Tuning an antibody Fv against a bacterial DUF4359 domain-containing protein

The starting design is an antibody Fv whose heavy-chain loops lie across a helix and an adjacent loop of a bacterial DUF4359 domain-containing protein. All structures and binding outcomes here are computed, not measured.

Target: MLAIALGGLVLAATAAEASSPDAWAKHEKEVISSCLKTSGLRNAQPVGKIVNFADDVGYDALLVRGNYPQAQMNNQVGQSLCLFNRKTRKAYTSEANQLKQPSTQSSQR

Starting design: VH: QVQLVQSGAEVKKPGASVKVSCKASGYNFIIYILNWVRQAPGQGLEWMGWILTYSGKTNYAQKVQGRVTMTADTSTSTAYMDLRSLRSDDTAVYYCARIELSDGSDDDDDMDVWGQGTTVTVSS VL: DIVMTQTPLSLSVTPGQPASISCKSSQSLVDGSGNTYLYWYLQKPGQPPQLLIYEASNRASGVPDRFSGSGSGTDFTLKISRVEAEDVGIYYCMQTLQVPYTFGQGTKVEIK

A model of the two together, with the target as the first chain:
Amino acid sequence: MLAIALGGLVLAATAAEASSPDAWAKHEKEVISSCLKTSGLRNAQPVGKIVNFADDVGYDALLVRGNYPQAQMNNQVGQSLCLFNRKTRKAYTSEANQLKQPSTQSSQR
Amino acid sequence: QVQLVQSGAEVKKPGASVKVSCKASGYNFIIYILNWVRQAPGQGLEWMGWILTYSGKTNYAQKVQGRVTMTADTSTSTAYMDLRSLRSDDTAVYYCARIELSDGSDDDDDMDVWGQGTTVTVSS
Amino acid sequence: DIVMTQTPLSLSVTPGQPASISCKSSQSLVDGSGNTYLYWYLQKPGQPPQLLIYEASNRASGVPDRFSGSGSGTDFTLKISRVEAEDVGIYYCMQTLQVPYTFGQGTKVEIK
């Protein structure tokens, strides 16, 4: 029972840990949980898929939709863009209604 | 009225498969994870894995890795647990249980609602 | 895997008397933000488990105030100040700090 582990650099890394199916599921859970919580929207839910930026940017992005919690908003639907920092594990949200302004260019694709 | 309703009891032979369903109602299915937990006769609770219903991504306990597939159908708000190559020690009551991804408070992972359980008996 | 150890495994209590159940984890259940991933469940005879305590010390909705949870780090306690007939069943602690989620062995509480 002896392994030839000369390259301990096998990247135990096996950063593989970060790329395994289980690791991806755990990561996705955390991104969604953090984004829904940070949005402040009632009945918040994710919209579309998580967008993973490259490691040198180090963020994941997620649209979140829910209801404004303020009574004067009369339960109106709101949408936020969430950015999740992969290093700090912290989420940040901003209203995305302005980012969703109708665009003729999006329909051309 | 939040509830999880599971499929009925199953009797199987060793080597067979079983698929247990868990139908959710009264809440937003995609903002929860669904856990599967089993309990052998006279034994404690054993976590089998969870599914993130938003995407279908799963996390399985090592003991059942390779023999279990968990799926979810968002159109019917139903989760499924398929356990293959059954052995006598898979005899248990199987429960589904939900954890909210976020309720706007601390990062809690409490299983607040459980299904009624599905008895699976594996005997030759 | 985080091992959860409950003591005692069985408890016979005179109605109206207190009960205390210990749960010890093989590693701290407190994360860097101070959250504690320790939960208590009661499984009454013939029923699925039901949540009693979340985050070590908070009672779930509808749970009587005779139930209280305490502890931090690796040592946790569930107390029932005055045991009633409806409290019989098996009590489990559970951790969700990391997968696999793990339970204690269970503590069976009976009325003497």

Numbering is sequential along each chain. Heavy-chain Trp50, Leu52 and Tyr54 cover the target helix from Ala25 to Ile32, while CDR-H1 reaches the target's Gln45. Heavy-chain Lys57, Asp107 and Asp109 form salt bridges with target Glu28, Lys37 and Lys29, respectively. Each variant is built on, and compared with, the running best.

Heavy-chain N28T, I31S, L101S and D107Q together probably impair binding, and are dropped. The original side chains hydrogen-bond to target Gln45, cover Leu36 and Ile32, and pair with Lys37. The variant has no reliable pose, so lost hydrophobic surface and charge are only plausible causes.

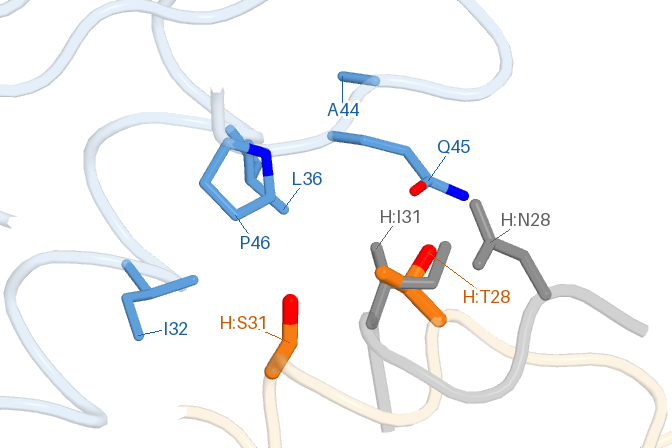
Heavy-chain I31S and N28T near target Leu36 and Gln45, with old side chains gray, new ones orange and target residues blue. These views use one predicted model apiece and draw its polar contacts as dashes; the text follows the consensus of the predictions, so the two can differ.

After heavy-chain L52K and D109N, predicted affinity is far lower, and neither is kept. The model cannot settle on a pose. Presumably lysine is a poor substitute for leucine against target Ile32, or the complex misses the aspartate's salt bridge to target Lys29.

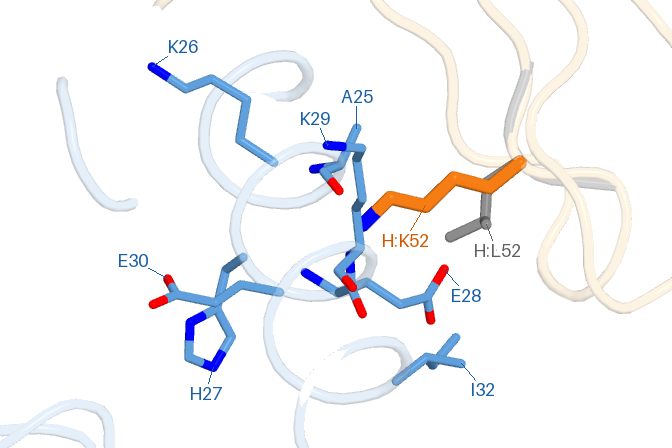
Heavy-chain L52K, laid onto the earlier pose, near target Glu28, Lys29 and Ile32.

The binder is changed by heavy-chain W50K and D107Q with light-chain V99Y and Y101E. What follows is a large predicted impairment, so the starting design stays. Both light-chain residues only graze the target beforehand, whereas heavy-chain Trp50 lies against target Ala25, Lys26 and Lys29. Putting a positive charge beside those lysines looks unfavorable, but with four changes and no dependable pose, that is a guess.

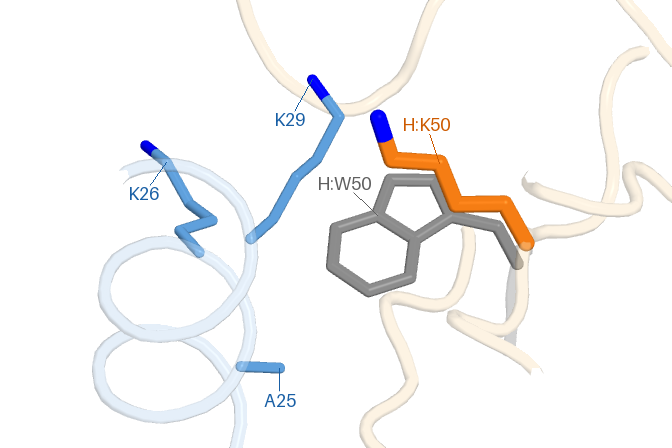
Heavy-chain W50K, laid onto the earlier pose, near target Ala25, Lys26 and Lys29.

For heavy-chain I30L, S102D, D107N and D109G, the prediction is that binding worsens sharply, and the set is discarded. Again the placement is uncertain. The substitutions remove the aspartates paired with target Lys37 and Lys29 and alter a serine that hydrogen-bonds to the Lys37 backbone, any of which could matter.

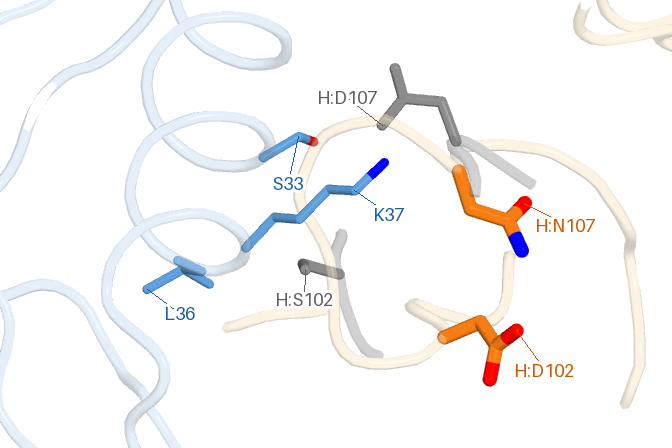
Heavy-chain S102D and D107N, laid onto the earlier pose, near target Ser33, Leu36 and Lys37.

Heavy-chain L52F, S102L and S105D with light-chain V99S probably make no real difference to binding, and are not adopted. The pose shifts, with heavy-chain Phe52 against target Ala25, Glu28 and Lys29. The new aspartate pairs with target Lys37 and the light-chain serine hydrogen-bonds to target Asp22, but heavy-chain position 102 loses its contacts. Gains and losses may cancel.

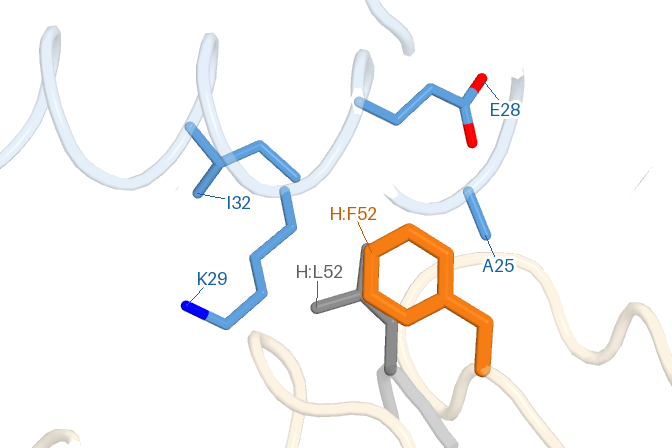
Heavy-chain L52F beside target Ala25, Glu28, Lys29 and Ile32.

After heavy-chain L52F and light-chain V99A, predicted affinity is higher, and this becomes the running best. The pose shifts here too. Where leucine touches target Glu28 and Ile32, phenylalanine spans Ala25, Glu28 and Lys29, plausibly because a flat ring suits the alanine and the aliphatic stems of the charged residues. The light-chain alanine meets target Asp22, and CDR-H1 gains contact with target Ile32 and Pro46. The two substitutions share the credit.

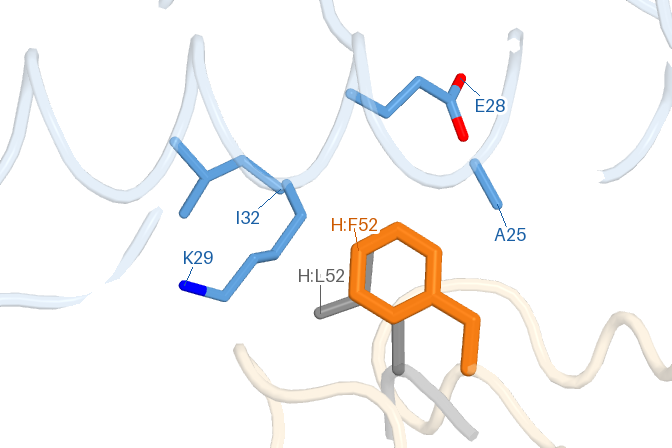
Heavy-chain L52F among target Ala25, Glu28, Lys29 and Ile32.

With heavy-chain I33P alone, what follows is a large predicted impairment, and the isoleucine stays. It touches target Ala25 in the running best, while the proline variant has no trustworthy pose. Proline lacks a backbone NH and restricts the chain, so it may distort the base of CDR-H1.

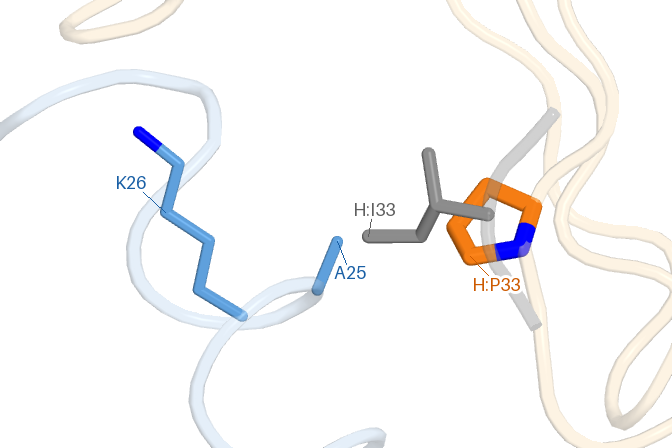
Heavy-chain I33P near target Ala25 and Lys26.

For heavy-chain D103R, the prediction is that binding improves, and the substitution is carried forward. The contacts do not explain this: the aspartate forms a salt bridge with target Lys29, whereas the arginine holds no steady contact. That particular bridge is apparently expendable.

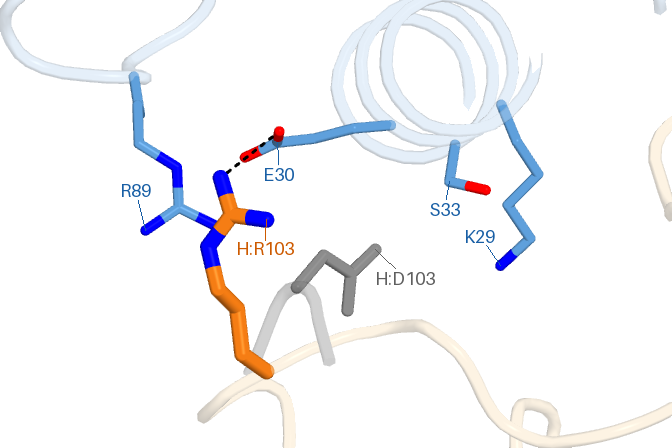
Heavy-chain D103R near target Lys29, Glu30 and Arg89.

Heavy-chain I31V, E100D and R103S with light-chain A99S probably impair binding, and are set aside. The valine keeps target Ile32 and picks up Ser33, but lets go of Leu36 and Pro46. The aspartate pairs with target Lys29, while the heavy-chain and light-chain serines hydrogen-bond to target Arg89 and Asp22, respectively. Extra polar contacts need not pay off, since they replace interactions with water, but no single cause is isolated.

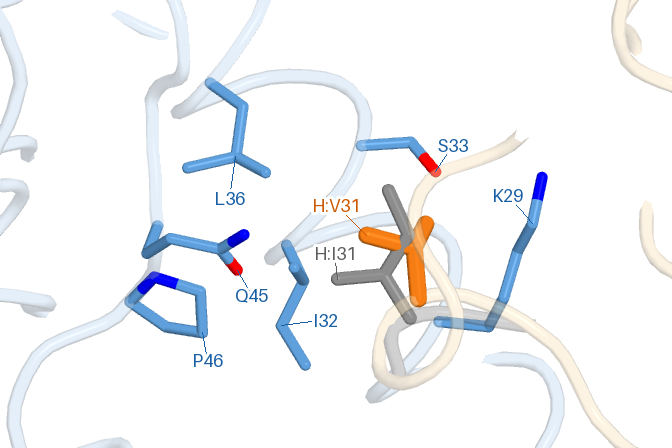
Heavy-chain I31V near target Ile32, Ser33, Leu36 and Pro46.

After heavy-chain K57R, S102F and G104V with light-chain S33E, predicted affinity is higher, and all four enter the running best. These positions previously make little or no contact. Now heavy-chain Phe102 covers target Asp22, Ala25 and Lys26, and heavy-chain Val104 lies against target Lys29 and Glu30. The new arginine rests on target Pro21 and Trp24 and pairs with Glu28, while the light-chain glutamate pairs with target Arg89. Added burial and matched charges could both contribute.

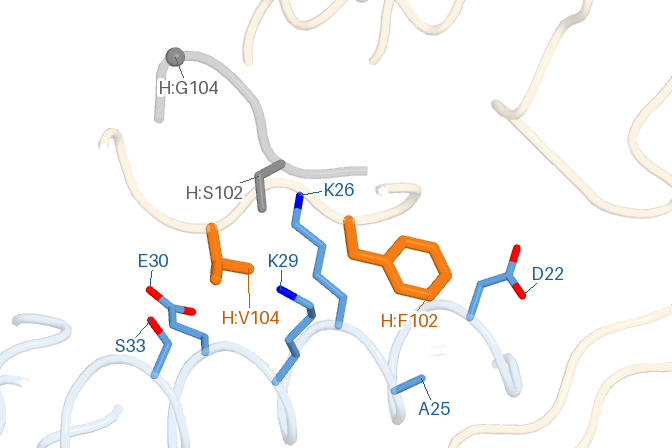
Heavy-chain S102F and G104V, with the old binder laid onto the new pose, near target Asp22, Ala25, Lys26, Lys29 and Glu30.

The binder is changed by heavy-chain I31V alone. No net effect is predicted, and the isoleucine is retained. Valine keeps target Ile32 and Pro46 but falls short of Leu36, and the light-chain salt bridge to target Arg89 also disappears. Neither lost contact seems essential here.

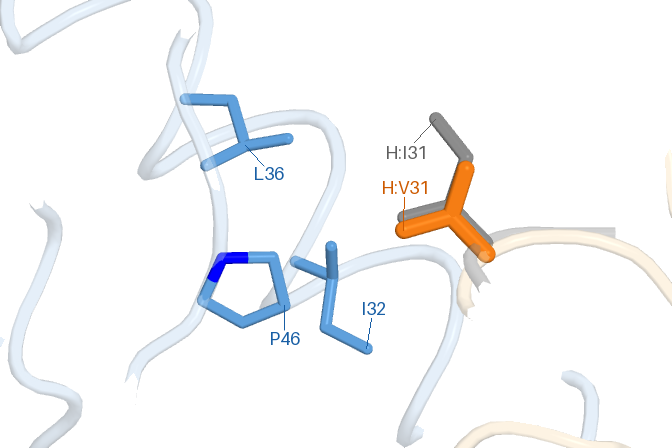
Heavy-chain I31V beside target Ile32, Leu36 and Pro46.

For heavy-chain F102D and light-chain E33S, the prediction is that binding worsens greatly, so both are rejected. Aspartate keeps only target Lys26 from the ring's patch, and serine gives up the bridge to target Arg89. The previous variant loses that bridge without penalty, which suggests that trading the ring for a negative charge near target Asp22 costs more.

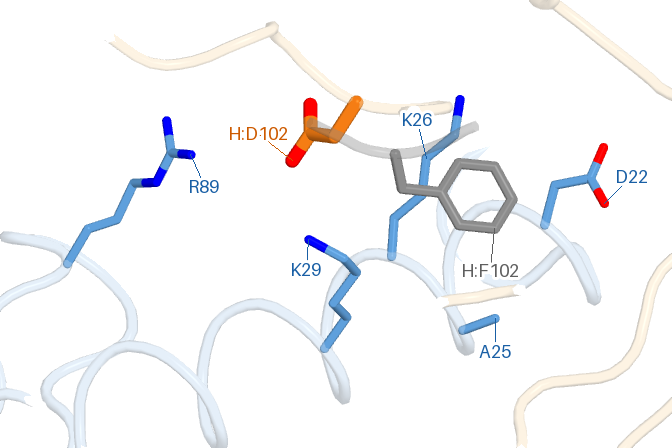
Heavy-chain F102D near target Asp22, Ala25 and Lys26.

Heavy-chain F52Q and Y54F probably impair binding severely, and the running best stands. Glutamine hydrogen-bonds to the backbone of target Ala25 but loses Lys29 and Ile32. Phenylalanine at 54 keeps the tyrosine's hydrophobic contacts and gains target Lys49, yet the hydrogen bonds to the backbone of target Gly48 and Ile50 vanish along with the hydroxyl. Either loss could be responsible.

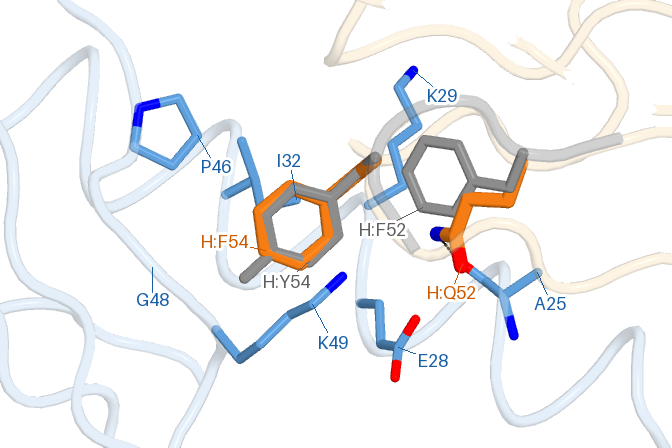
Heavy-chain Y54F and F52Q near target Ala25, Glu28, Ile32, Pro46 and Gly48.

After heavy-chain Y54L and S55E, predicted affinity is far lower, and neither is carried forward. Leucine still touches target Ile32 and Pro46, but loses Ile50 and the tyrosine's hydrogen bonds. Glutamate reaches the target's Ile50 backbone, yet replaces serine's hydrogen bond to target Glu28 with a nearby like charge, which is likely repulsive.

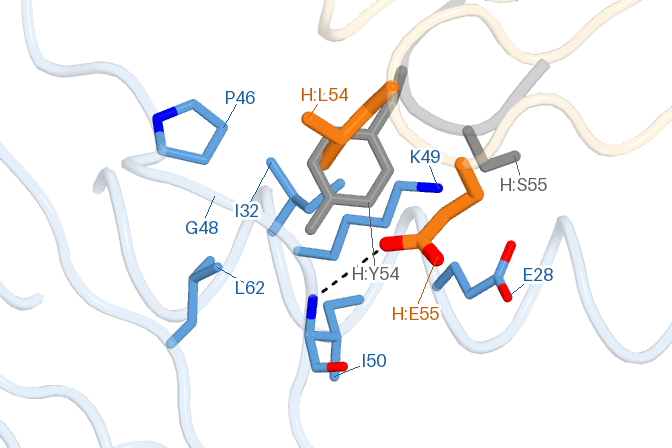
Heavy-chain Y54L and S55E near target Glu28, Ile32, Pro46 and Ile50.

With heavy-chain F52M, what follows is a predicted impairment, and the phenylalanine stays. Methionine keeps only target Glu28, losing Ala25, Lys29 and Ile32. As a lone substitution, it suggests that the ring's breadth and rigidity matter beyond simple hydrophobicity.

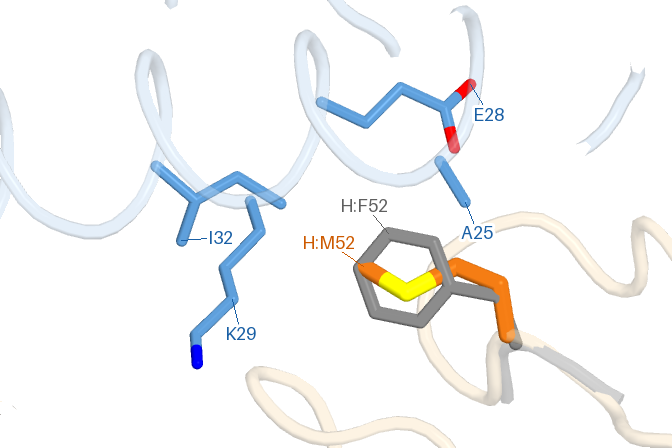
Heavy-chain F52M beside target Ala25, Glu28, Lys29 and Ile32.

The overall best carries heavy-chain L52F, K57R, S102F, D103R and G104V with light-chain S33E and V99A. It is predicted to bind far better than the starting design, with a confidently modelled interface.

Final design: VH: QVQLVQSGAEVKKPGASVKVSCKASGYNFIIYILNWVRQAPGQGLEWMGWIFTYSGRTNYAQKVQGRVTMTADTSTSTAYMDLRSLRSDDTAVYYCARIELFRVSDDDDDMDVWGQGTTVTVSS VL: DIVMTQTPLSLSVTPGQPASISCKSSQSLVDGEGNTYLYWYLQKPGQPPQLLIYEASNRASGVPDRFSGSGSGTDFTLKISRVEAEDVGIYYCMQTLQAPYTFGQGTKVEIK

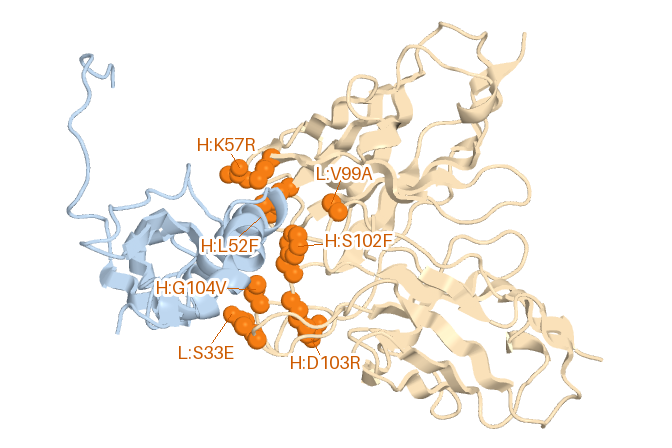
The final complex, with the target pale blue, the binder pale orange and side chains that differ from the start as orange spheres.

The predictions favor aromatic coverage of the target helix from Asp22 to Ile32 by heavy-chain Trp50, Phe52 and Phe102, with the most direct evidence at 52. They also favor heavy-chain Tyr54 reaching the backbone of the target's Gly48 loop, and isoleucine or valine at heavy-chain 31 against target Ile32 and Pro46. Around that core, the best model pairs heavy-chain Ser55 and Arg57 with target Glu28, and heavy-chain Glu100 and Asp107 with target Lys29 and Lys37, although these are not tested singly. They disfavor proline at heavy-chain 33 and, judging from combined substitutions, polar or charged replacements for the rings and an acid facing target Glu28. More salt bridges or hydrogen bonds do not by themselves mean better predicted binding.